Nanobody variants against an Mrr domain protein from Atopobium minutum

The surface this nanobody covers is a patch of helices, strands and loops where nonpolar side chains lie among charged and polar ones. It belongs to the target, a restriction endonuclease type IV Mrr domain-containing protein from Atopobium minutum. All structures and binding effects here are computed, and none is measured.

Target sequence: MSRQRAKGTRFETAIVRWLCSRTNNDGSTIYRKALSGMRDTGDIHIEAHGMIGIIEAKDHKQVAHALVERWQGQTIAERNNAHAEFGLLVIHTAGCGATEKSPTFGRNVVRMTLRDLSRISSAVIRIDGHEDSLWVQITLDDLLTLLED

Starting binder sequence: QVQLQESGGGLVQAGGSLRLSCAASGNTSNIYAMGWYRQAPGKERELVASIDVFGYTNYADSVKGRFTISRDNAKNTVYLQMNSLKPEDTAVYYCAAVEFIPRLRGGRKAVVSFYWGQGTQVTVSS

Backbone model:
């Protein structure tokens, strides 16, 4: 489906542009990954606090809970395939803009494991063996805060 | 503070079922997720199942298809339906609640707190 793939590619590009513009990044540490055709290593390369991460981006009309759970598994697999230290799942959220110029783009959601949050955050987190099993949800606006710290 | 009260554990034969319940009380306004962990003798505590305020669930591979977590938001209660029980499911099951504040007011740091129940024993005999 070329129209669905085009939507996904536009959303990926919007995420990169939005993040770079808000962090004054020239694209050297946040960029779309080249397609290899064979490897599922995520859509976007991102570096935070000296660590390498990936972003998996999803832009679908219908977002059922079971689909998000499947995308979470894909994000972990892609993080591991990339040998990355963290993985982020960014989902185009109903009622939010899908382009970087939209005033609501920052309200699109980001899901990540608690362990990966602890890697990119100065947060006080008590780790009790819950690392890749518990997922948290924040916004892209919240992610900017974590990247600046 | 959040208090957690588990119930529903016990002894059951292999192939049987149990339903665990966990009720949260106290200041529950910042609970982001609730779930069940278990610890078998000689093993580390591991996640069994979790459900967050948005309804997303996560399961250990060893229990997928057999266990189901659900939440009654009106009662601040989560349930774990355990079917097709095996002797290796024998453990102390702990309810957990996760408080998550992605950003402190006026600050830039996230806060995560875990609350634990006292545990309930599940024993599956062969």
């Amino acid at each position: 489906m070329s129209r669905q793939r085009a939507k996904g590619t536009r959303f990926e590009t919007a995420i990169v542009r939005w993040l770079c513009s808000r962090t004054n990044n020239d694209g050297s540490t946040i960029y779309r990954k080249a397609l290899s055709g064979m490897r599922d290593t995520g859509d976007i390369h991102i570096e935070a606090h000296g660590m390498i991460g990936i972003i998996e981006a999803k832009d679908h009309k219908q977002v059922a809970h079971a689909l998000v759970e499947r995308w979470q598994g894909q994000t972990i697999a892609e993080r591991n395939n990339a040998h990355a230290e963290f993985g982020l799942l960014v989902i185009h959220t109903a009622g939010c803009g899908a382009t970087e110029k939209s005033p609501t783009f920052g309200r699109n959601v980001v899901r990540m494991t608690l362990r990966d949050l602890s890697r990119i955050s100065s947060a006080v987190i008590r780790i009790d063996g819950h690392e890749d099993s518990l997922w948290v949800q924040i916004t892209l606006d919240d992610l900017l805060t974590l990247l600046e710290d | 503070q959040v208090q957690l009260q588990e119930s529903g554990g016990g002894l059951v034969q292999a192939g049987g079922s149990l339903r665990l319940s966990c009720a949260a009380s106290g200041n529950t306004s910042n609970i982001y997720a609730m779930g069940w962990y278990r610890q078998a003798p000689g093993k580390e505590r591991e996640l069994v199942a979790s459900i967050d305020v948005f309804g997303y669930t996560n399961y250990a591979d060893s229990v997928k298809g057999r266990f189901t977590i659900s939440r009654d938001n009106a009662k601040n209660t989560v349930y774990l339906q355990m079917n097709s029980l095996k002797p290796e499911d024998t453990a102390v099951y702990y309810c957990a609640a996760v408080e998550f504040i992605p950003r402190l007011r006026g600050g830039r740091k996230a806060v995560v707190s875990f609350y634990w129940g006292q545990g309930t024993q599940v024993t599956v005999s062969s």

Numbering runs sequentially along each chain, not by an antibody scheme. Every change is in the binder, and each variant is built on and compared with the running best, initially the starting design.

Q: Y32H replaces a CDR1 tyrosine that lies against target Val136 and Gln137 and hydrogen-bonds to the Gln137 backbone. G55S replaces a CDR2 glycine grazing target His65. What's the predicted binding verdict?

A: Indifferent: no real change is predicted, and the starting design stays. His32 keeps the tyrosine's contacts and Ser55 still only grazes His65, which probably explains the tie.

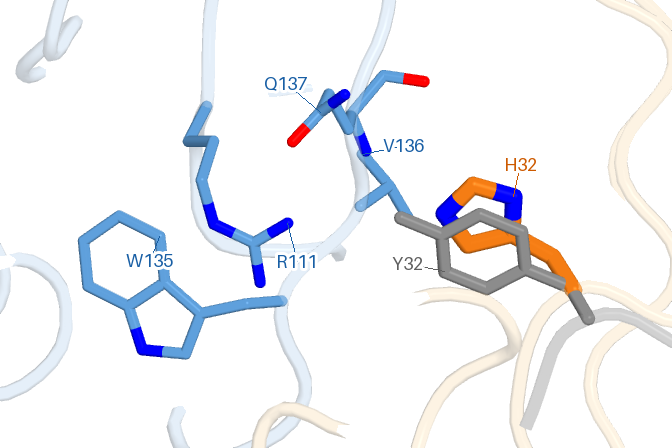
Y32H near target Val136 and Gln137, with the old side chain gray, the new one orange and target residues blue. Here and below, any dashes link polar atoms that lie close in one sampled model; the discussion ignores those that don't recur across predictions.

Q: F54D replaces a CDR2 ring resting on target Gln137, at a position whose backbone hydrogen-bonds to target His65. R103H replaces a CDR3 arginine touching target Thr145. Should this variant bind worse than the running best?

A: Yes, it is predicted to bind worse. Asp54 keeps the backbone bond but loses Gln137, and His103 makes no lasting contact. Either loss could be responsible.

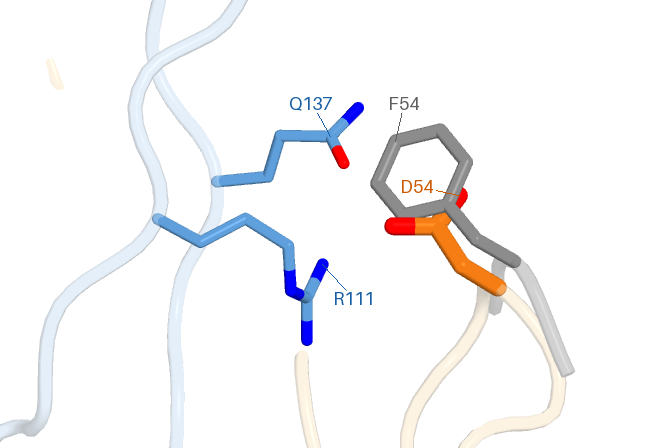
F54D with target Arg111 and Gln137.

Q: A33V in CDR1 and R108E in CDR3 alter residues that brush target Leu134 and Thr145, respectively. Y56F alters a CDR2 ring set against target His65, Val68 and Arg111. Do these changes sacrifice binding strength?

A: Yes, predicted strength is sacrificed. Phe56 keeps the same neighbors, Val33 touches the target only lightly, and Glu108 loses touch. Hydrogen bonds from binder Phe54 and Asn58 disappear, which may contribute, but no single change can be blamed.

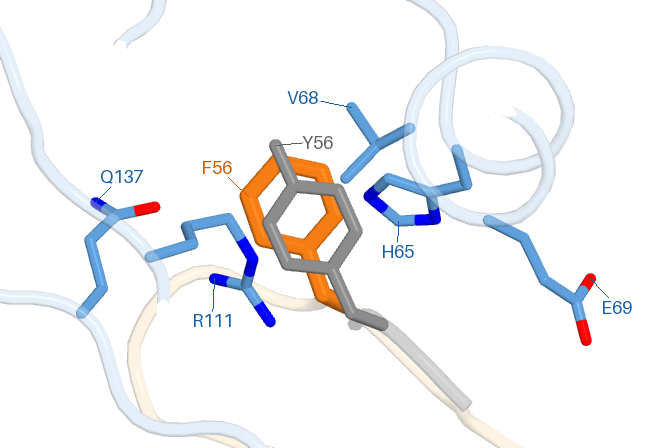
Y56F with target His65, Val68 and Arg111.

Q: S50A, D52T and G55E all fall in CDR2. Ser50 skims target Ser133 and Leu134, Asp52 forms a salt bridge with target Arg111, and Gly55 skims target His65. Is the variant expected to be affinity-enhancing, affinity-reducing or neutral?

A: Strongly affinity-reducing, by prediction. The binder cannot be placed reliably, so its contacts are unknown. Threonine cannot supply the charge that pairs with Arg111, a plausible cause, though the other changes may share the blame.

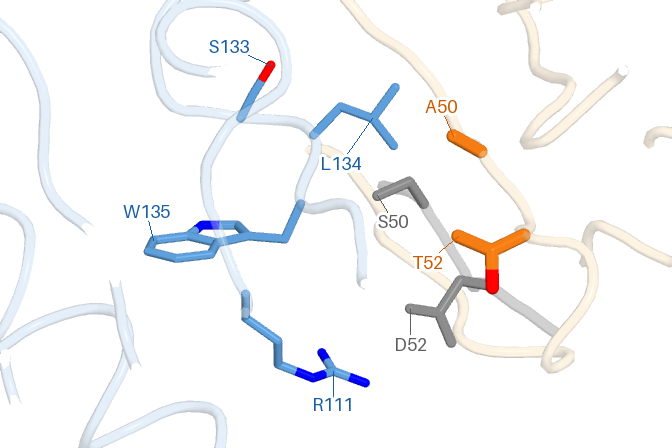
D52T and S50A with target Arg111, Ser133 and Leu134.

Q: Y56F, at the ring against target His65, Val68 and Arg111, now comes with R108Y and S113N in CDR3. Arg108 brushes target Thr145, while Ser113 has no regular partner. What's the verdict?

A: Unfavorable, with weaker predicted binding. Phe56 again keeps its neighbors, and neither Tyr108 nor Asn113 engages the target. Binder Tyr32 and Phe54 lose their hydrogen bonds. Both variants with Y56F also replace Arg108, so the cost of removing the hydroxyl remains unknown.

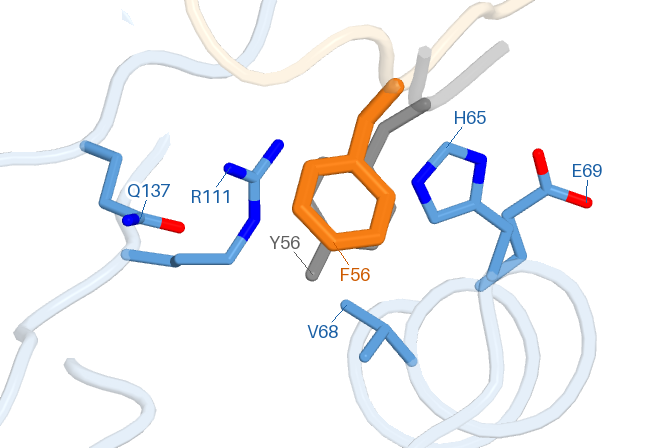
Y56F beside target His65, Val68, Glu69 and Arg111.

Q: Binder Val111, in CDR3, makes glancing contact with target Val124. After V111T alone, is the binder expected to bind more or less avidly?

A: Less avidly, the prediction suggests. Threonine, similar in shape but polar, loses that contact. Binder Pro102 gains a backbone hydrogen bond to target Thr145, but binder Tyr32 and Phe54 lose theirs. The cost may come from a shifted fit more than from the position itself.

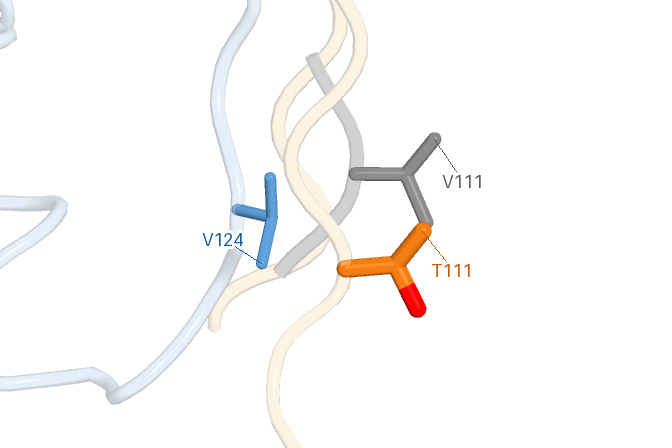
V111T with target Val124.

Q: Y32K puts a flexible, positive side chain in place of the ring that meets target Val136 and Gln137 and hydrogen-bonds to the Gln137 backbone. What's the binding verdict?

A: Favorable: stronger binding is predicted, and this becomes the running best. Lys32 itself only grazes Gln137. Elsewhere, binder Lys64 forms a salt bridge with target Glu69, and binder Leu47 and Ser50 settle against target Leu134, while some other contacts lapse. Removing the ring probably lets the binder seat differently.

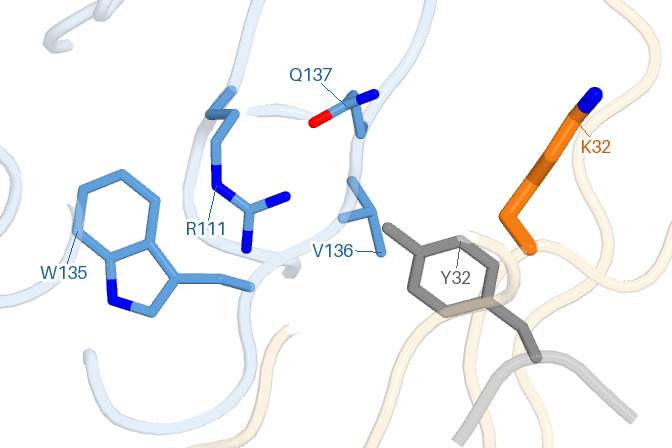
Y32K with target Trp135, Val136 and Gln137.

Q: K32Y restores tyrosine where lysine grazes target Gln137, and F54Y adds a hydroxyl to the ring resting on Gln137. A110S alters a CDR3 alanine whose backbone, in the running best, hydrogen-bonds to target Asp149. Should this variant bind worse?

A: Yes, far worse in the prediction. Tyr32 and Tyr54 hydrogen-bond to target Gln137 and His65, respectively, but Ser110 loses Asp149 and only skims target Leu146 and nearby residues. The salt bridge from binder Lys64 also goes. The binder seems to slip back toward its earlier seating.

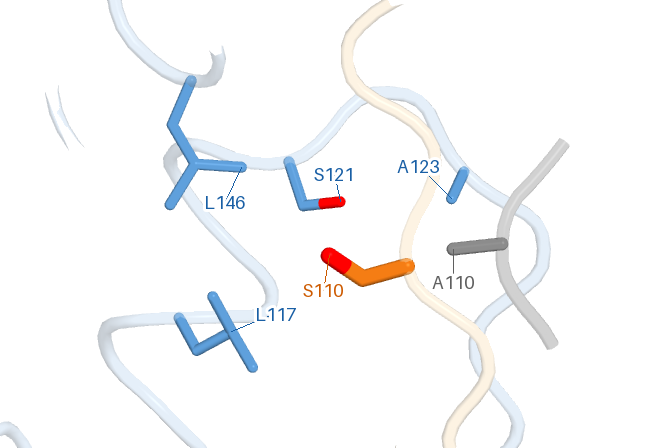
A110S with target Ser121, Ala123 and Leu146, the old binder laid onto the new pose.

Q: A110R, on its own, puts a long, charged side chain where the alanine's backbone bonds to target Asp149. Does it sacrifice binding strength?

A: Yes, a great deal of predicted strength is lost. Yet Arg110 forms a salt bridge with Asp149, hydrogen-bonds to target Ser122 and Thr145, and lies against target Leu146. These contacts do not explain the result; arginine may simply be too bulky here.

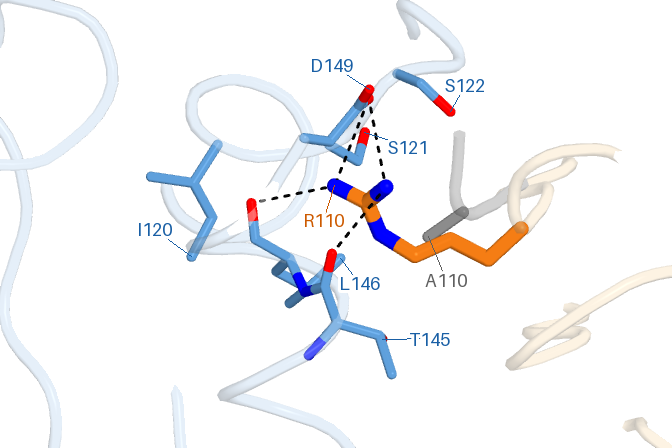
A110R among target Ser122, Thr145, Leu146 and Asp149.

Q: K32Y replaces the lysine near target Gln137, and R103G removes the side chain touching target Thr145. Classify the variant as affinity-enhancing, affinity-reducing or neutral.

A: Affinity-reducing, as computed. Tyr32 regains its original contacts, and Gly103 scarcely reaches Thr145. Binder Leu47 and Ser50 leave target Leu134, and the bridge to target Glu69 breaks. This reverses the gains seen with Y32K, suggesting tyrosine favors the earlier seating, though R103G may also cost something.

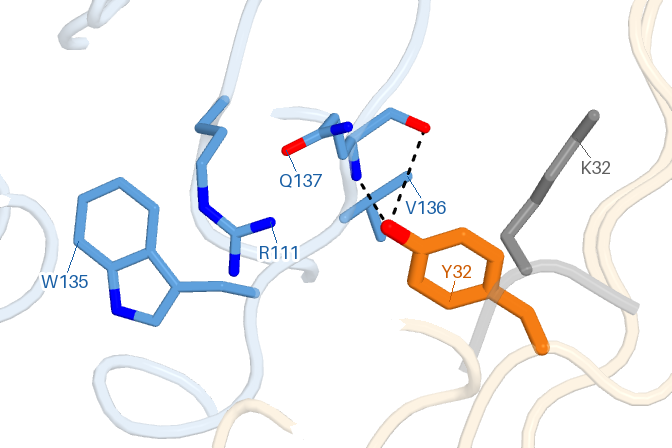
K32Y with target Val136 and Gln137.

Q: I101R alters a CDR3 residue with no regular target partner, and A110V adds a branched side chain where the backbone bonds to target Asp149. What's the verdict?

A: Very unfavorable, with much weaker predicted binding. Arg101 finds no partner, and Val110 meets target Leu146 but loses the Asp149 bond. Binder Phe100 leaves target Asp142 and Leu146, and the Glu69 bridge breaks. Crowding at position 110 would fit the arginine result, but I101R cannot be ruled out.

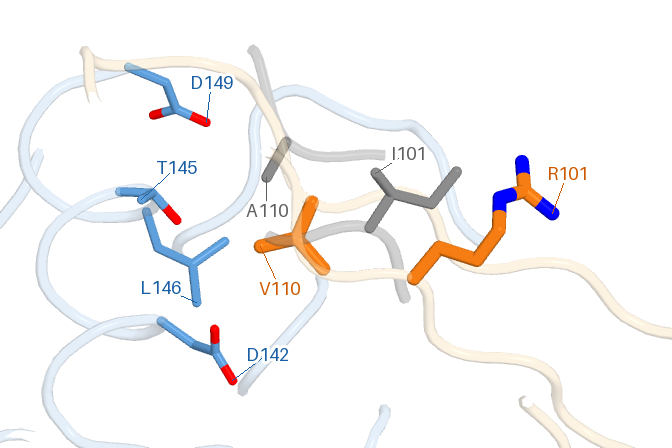
A110V and I101R with target Asp142, Thr145, Leu146 and Asp149.

Q: F54H and Y56R replace the CDR2 rings on target Gln137 and on target His65, Val68 and Arg111. F100R replaces a CDR3 ring nestled among target Leu117, Ile138, Asp142 and Leu146. Does the binder now bind more or less avidly?

A: Far less avidly, by prediction, and no trustworthy placement emerges. Arg100 would bring charge into a largely nonpolar site, and Arg56 would face the like charge of target Arg111. Both are plausible causes, but neither is tested alone.

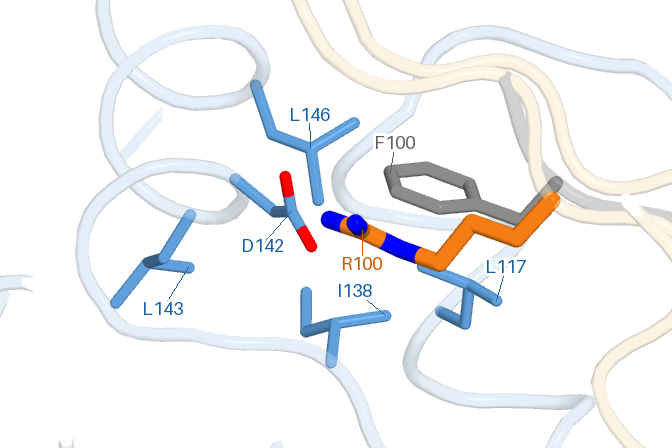
F100R with target Leu117, Ile138, Asp142 and Leu146, the variant laid onto the earlier design's pose.

Q: V98Y, F100I and A110E all fall in CDR3. Val98 sits against target Leu114, Leu134 and Val136, Phe100 occupies the site by target Ile138 and Leu146, and the Ala110 backbone bonds to target Asp149. What's the binding verdict?

A: Unfavorable: much weaker binding is predicted, with the binder's position left uncertain. Tyrosine may overfill the valine's space, isoleucine may fill the ring's site poorly, and glutamate may repel Asp149. Their effects cannot be separated.

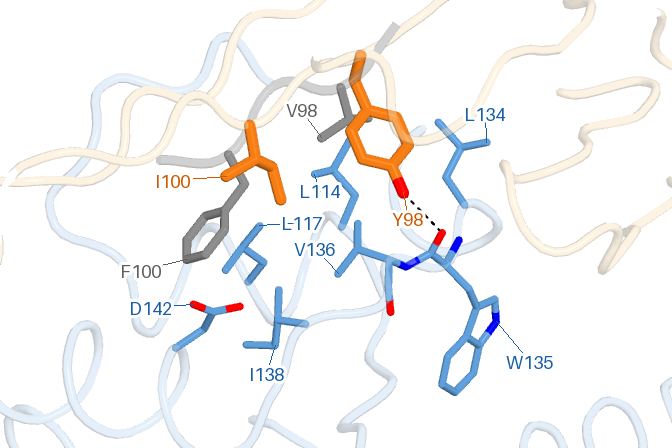
V98Y and F100I with target Leu114, Leu134, Val136 and Ile138.

Q: V53T alters a CDR2 residue that stays clear of the target, and A110S adds a hydroxyl where the backbone bonds to target Asp149. Should this variant bind worse than the running best?

A: No, it is predicted to bind better, and both changes are carried forward. Ser110 keeps the backbone bond and adds hydrogen bonds to target Thr145 and Asp149, although binder Arg103 leaves Thr145. Thr53 remains out of contact. The small hydroxyl is the likelier source of the gain, but is not isolated. It lacked these bonds alongside K32Y and F54Y, so context appears to matter.

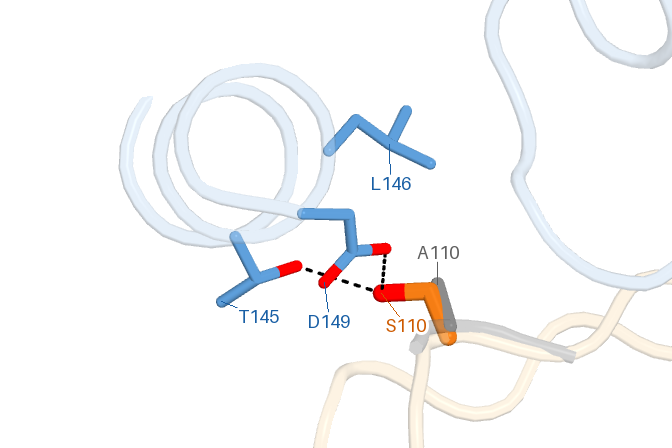
A110S with target Thr145, Leu146 and Asp149.

Q: In this running best, binder Val111 lightly touches target Ala123. Does V111T sacrifice binding strength here?

A: No, predicted strength is preserved, and the running best stays. Thr111 keeps the light touch, and binder Arg103 returns to target Thr145. The same change hurt the starting design, so its effect seems to depend on how the binder sits.

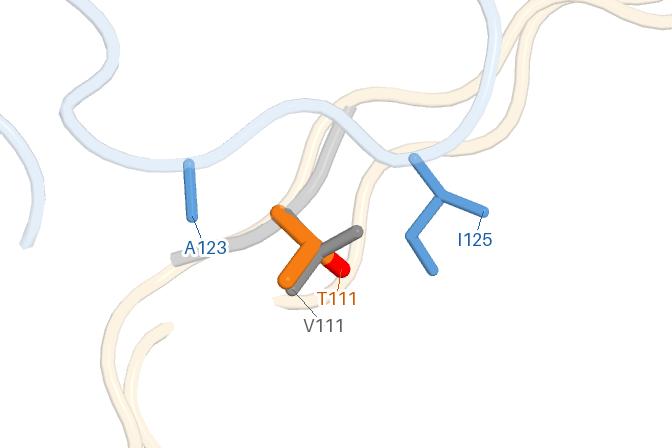
V111T with target Ala123 and Ile125.

Q: F54N replaces the ring on target Gln137, V111T alters the valine near target Ala123, and F114L replaces a CDR3 ring against target Leu114 and Ile127. Classify the variant as affinity-enhancing, affinity-reducing or neutral.

A: Affinity-enhancing, by prediction, and all three changes are kept. Asn54 hydrogen-bonds to Gln137, and the binder's new Leu114 fits against target Leu114 and Ile125. Thr111 makes no lasting contact, and binder Val112 trades backbone bonds to target Ala123 and Ile125 for packing against Ile125. Since V111T alone was neutral, the amide pairing or the leucine's fit probably provides the gain.

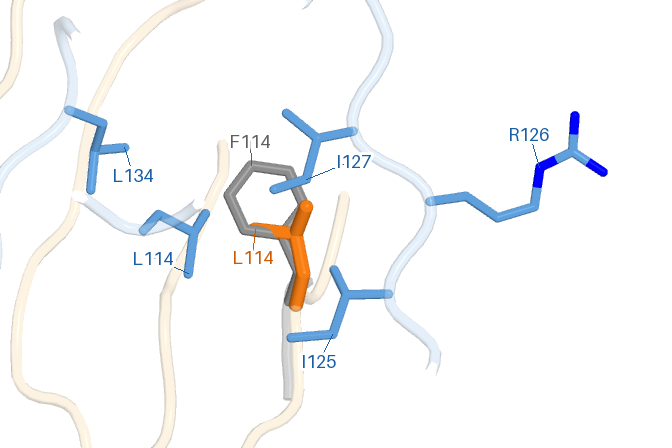
F114L with target Leu114, Ile125 and Ile127.

This variant is the overall best, carrying Y32K, V53T, F54N, A110S, V111T and F114L. It is predicted to bind far better than the starting design, with a confidently modelled interface.

Final binder sequence: QVQLQESGGGLVQAGGSLRLSCAASGNTSNIKAMGWYRQAPGKERELVASIDTNGYTNYADSVKGRFTISRDNAKNTVYLQMNSLKPEDTAVYYCAAVEFIPRLRGGRKSTVSLYWGQGTQVTVSS

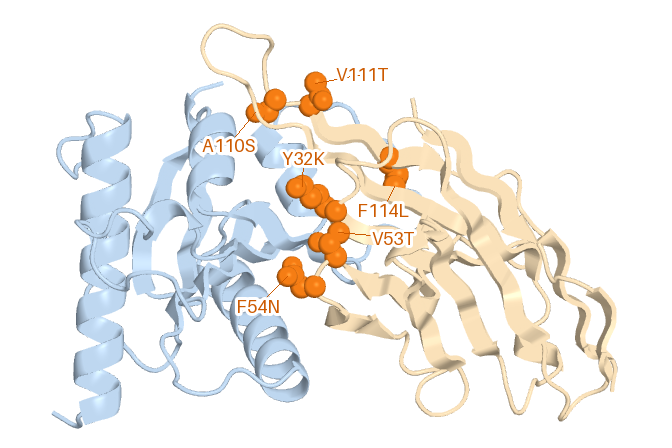
The whole final complex, with the target pale blue, the binder pale orange and side chains that differ from the start as orange spheres.

The predictions favor nonpolar side chains over the target's hydrophobic patch: binder Val98 against target Leu114, Leu134 and Val136, binder Phe100 against target Ile138 and Leu146, and binder Val112 and Leu114 against target Ile125. Around it, they favor matched polar partners: binder Asp52 for target Arg111, Lys64 for target Glu69, Arg103 for target Glu148 and Asp149, Asn54 for target Gln137, and a small Ser110 for target Thr145 and Asp149. Binder Tyr56 stays against target His65, Val68 and Arg111. At position 32, lysine is preferred to tyrosine despite touching less.

The predictions disfavor side chains larger than serine at binder position 110. Variants replacing Asp52, Tyr56, Val98, Phe100 or Arg103 also fare worse, though always with other changes present. They favor judging each change by the fit of the whole binder, since extra contacts at one position can accompany weaker predicted binding.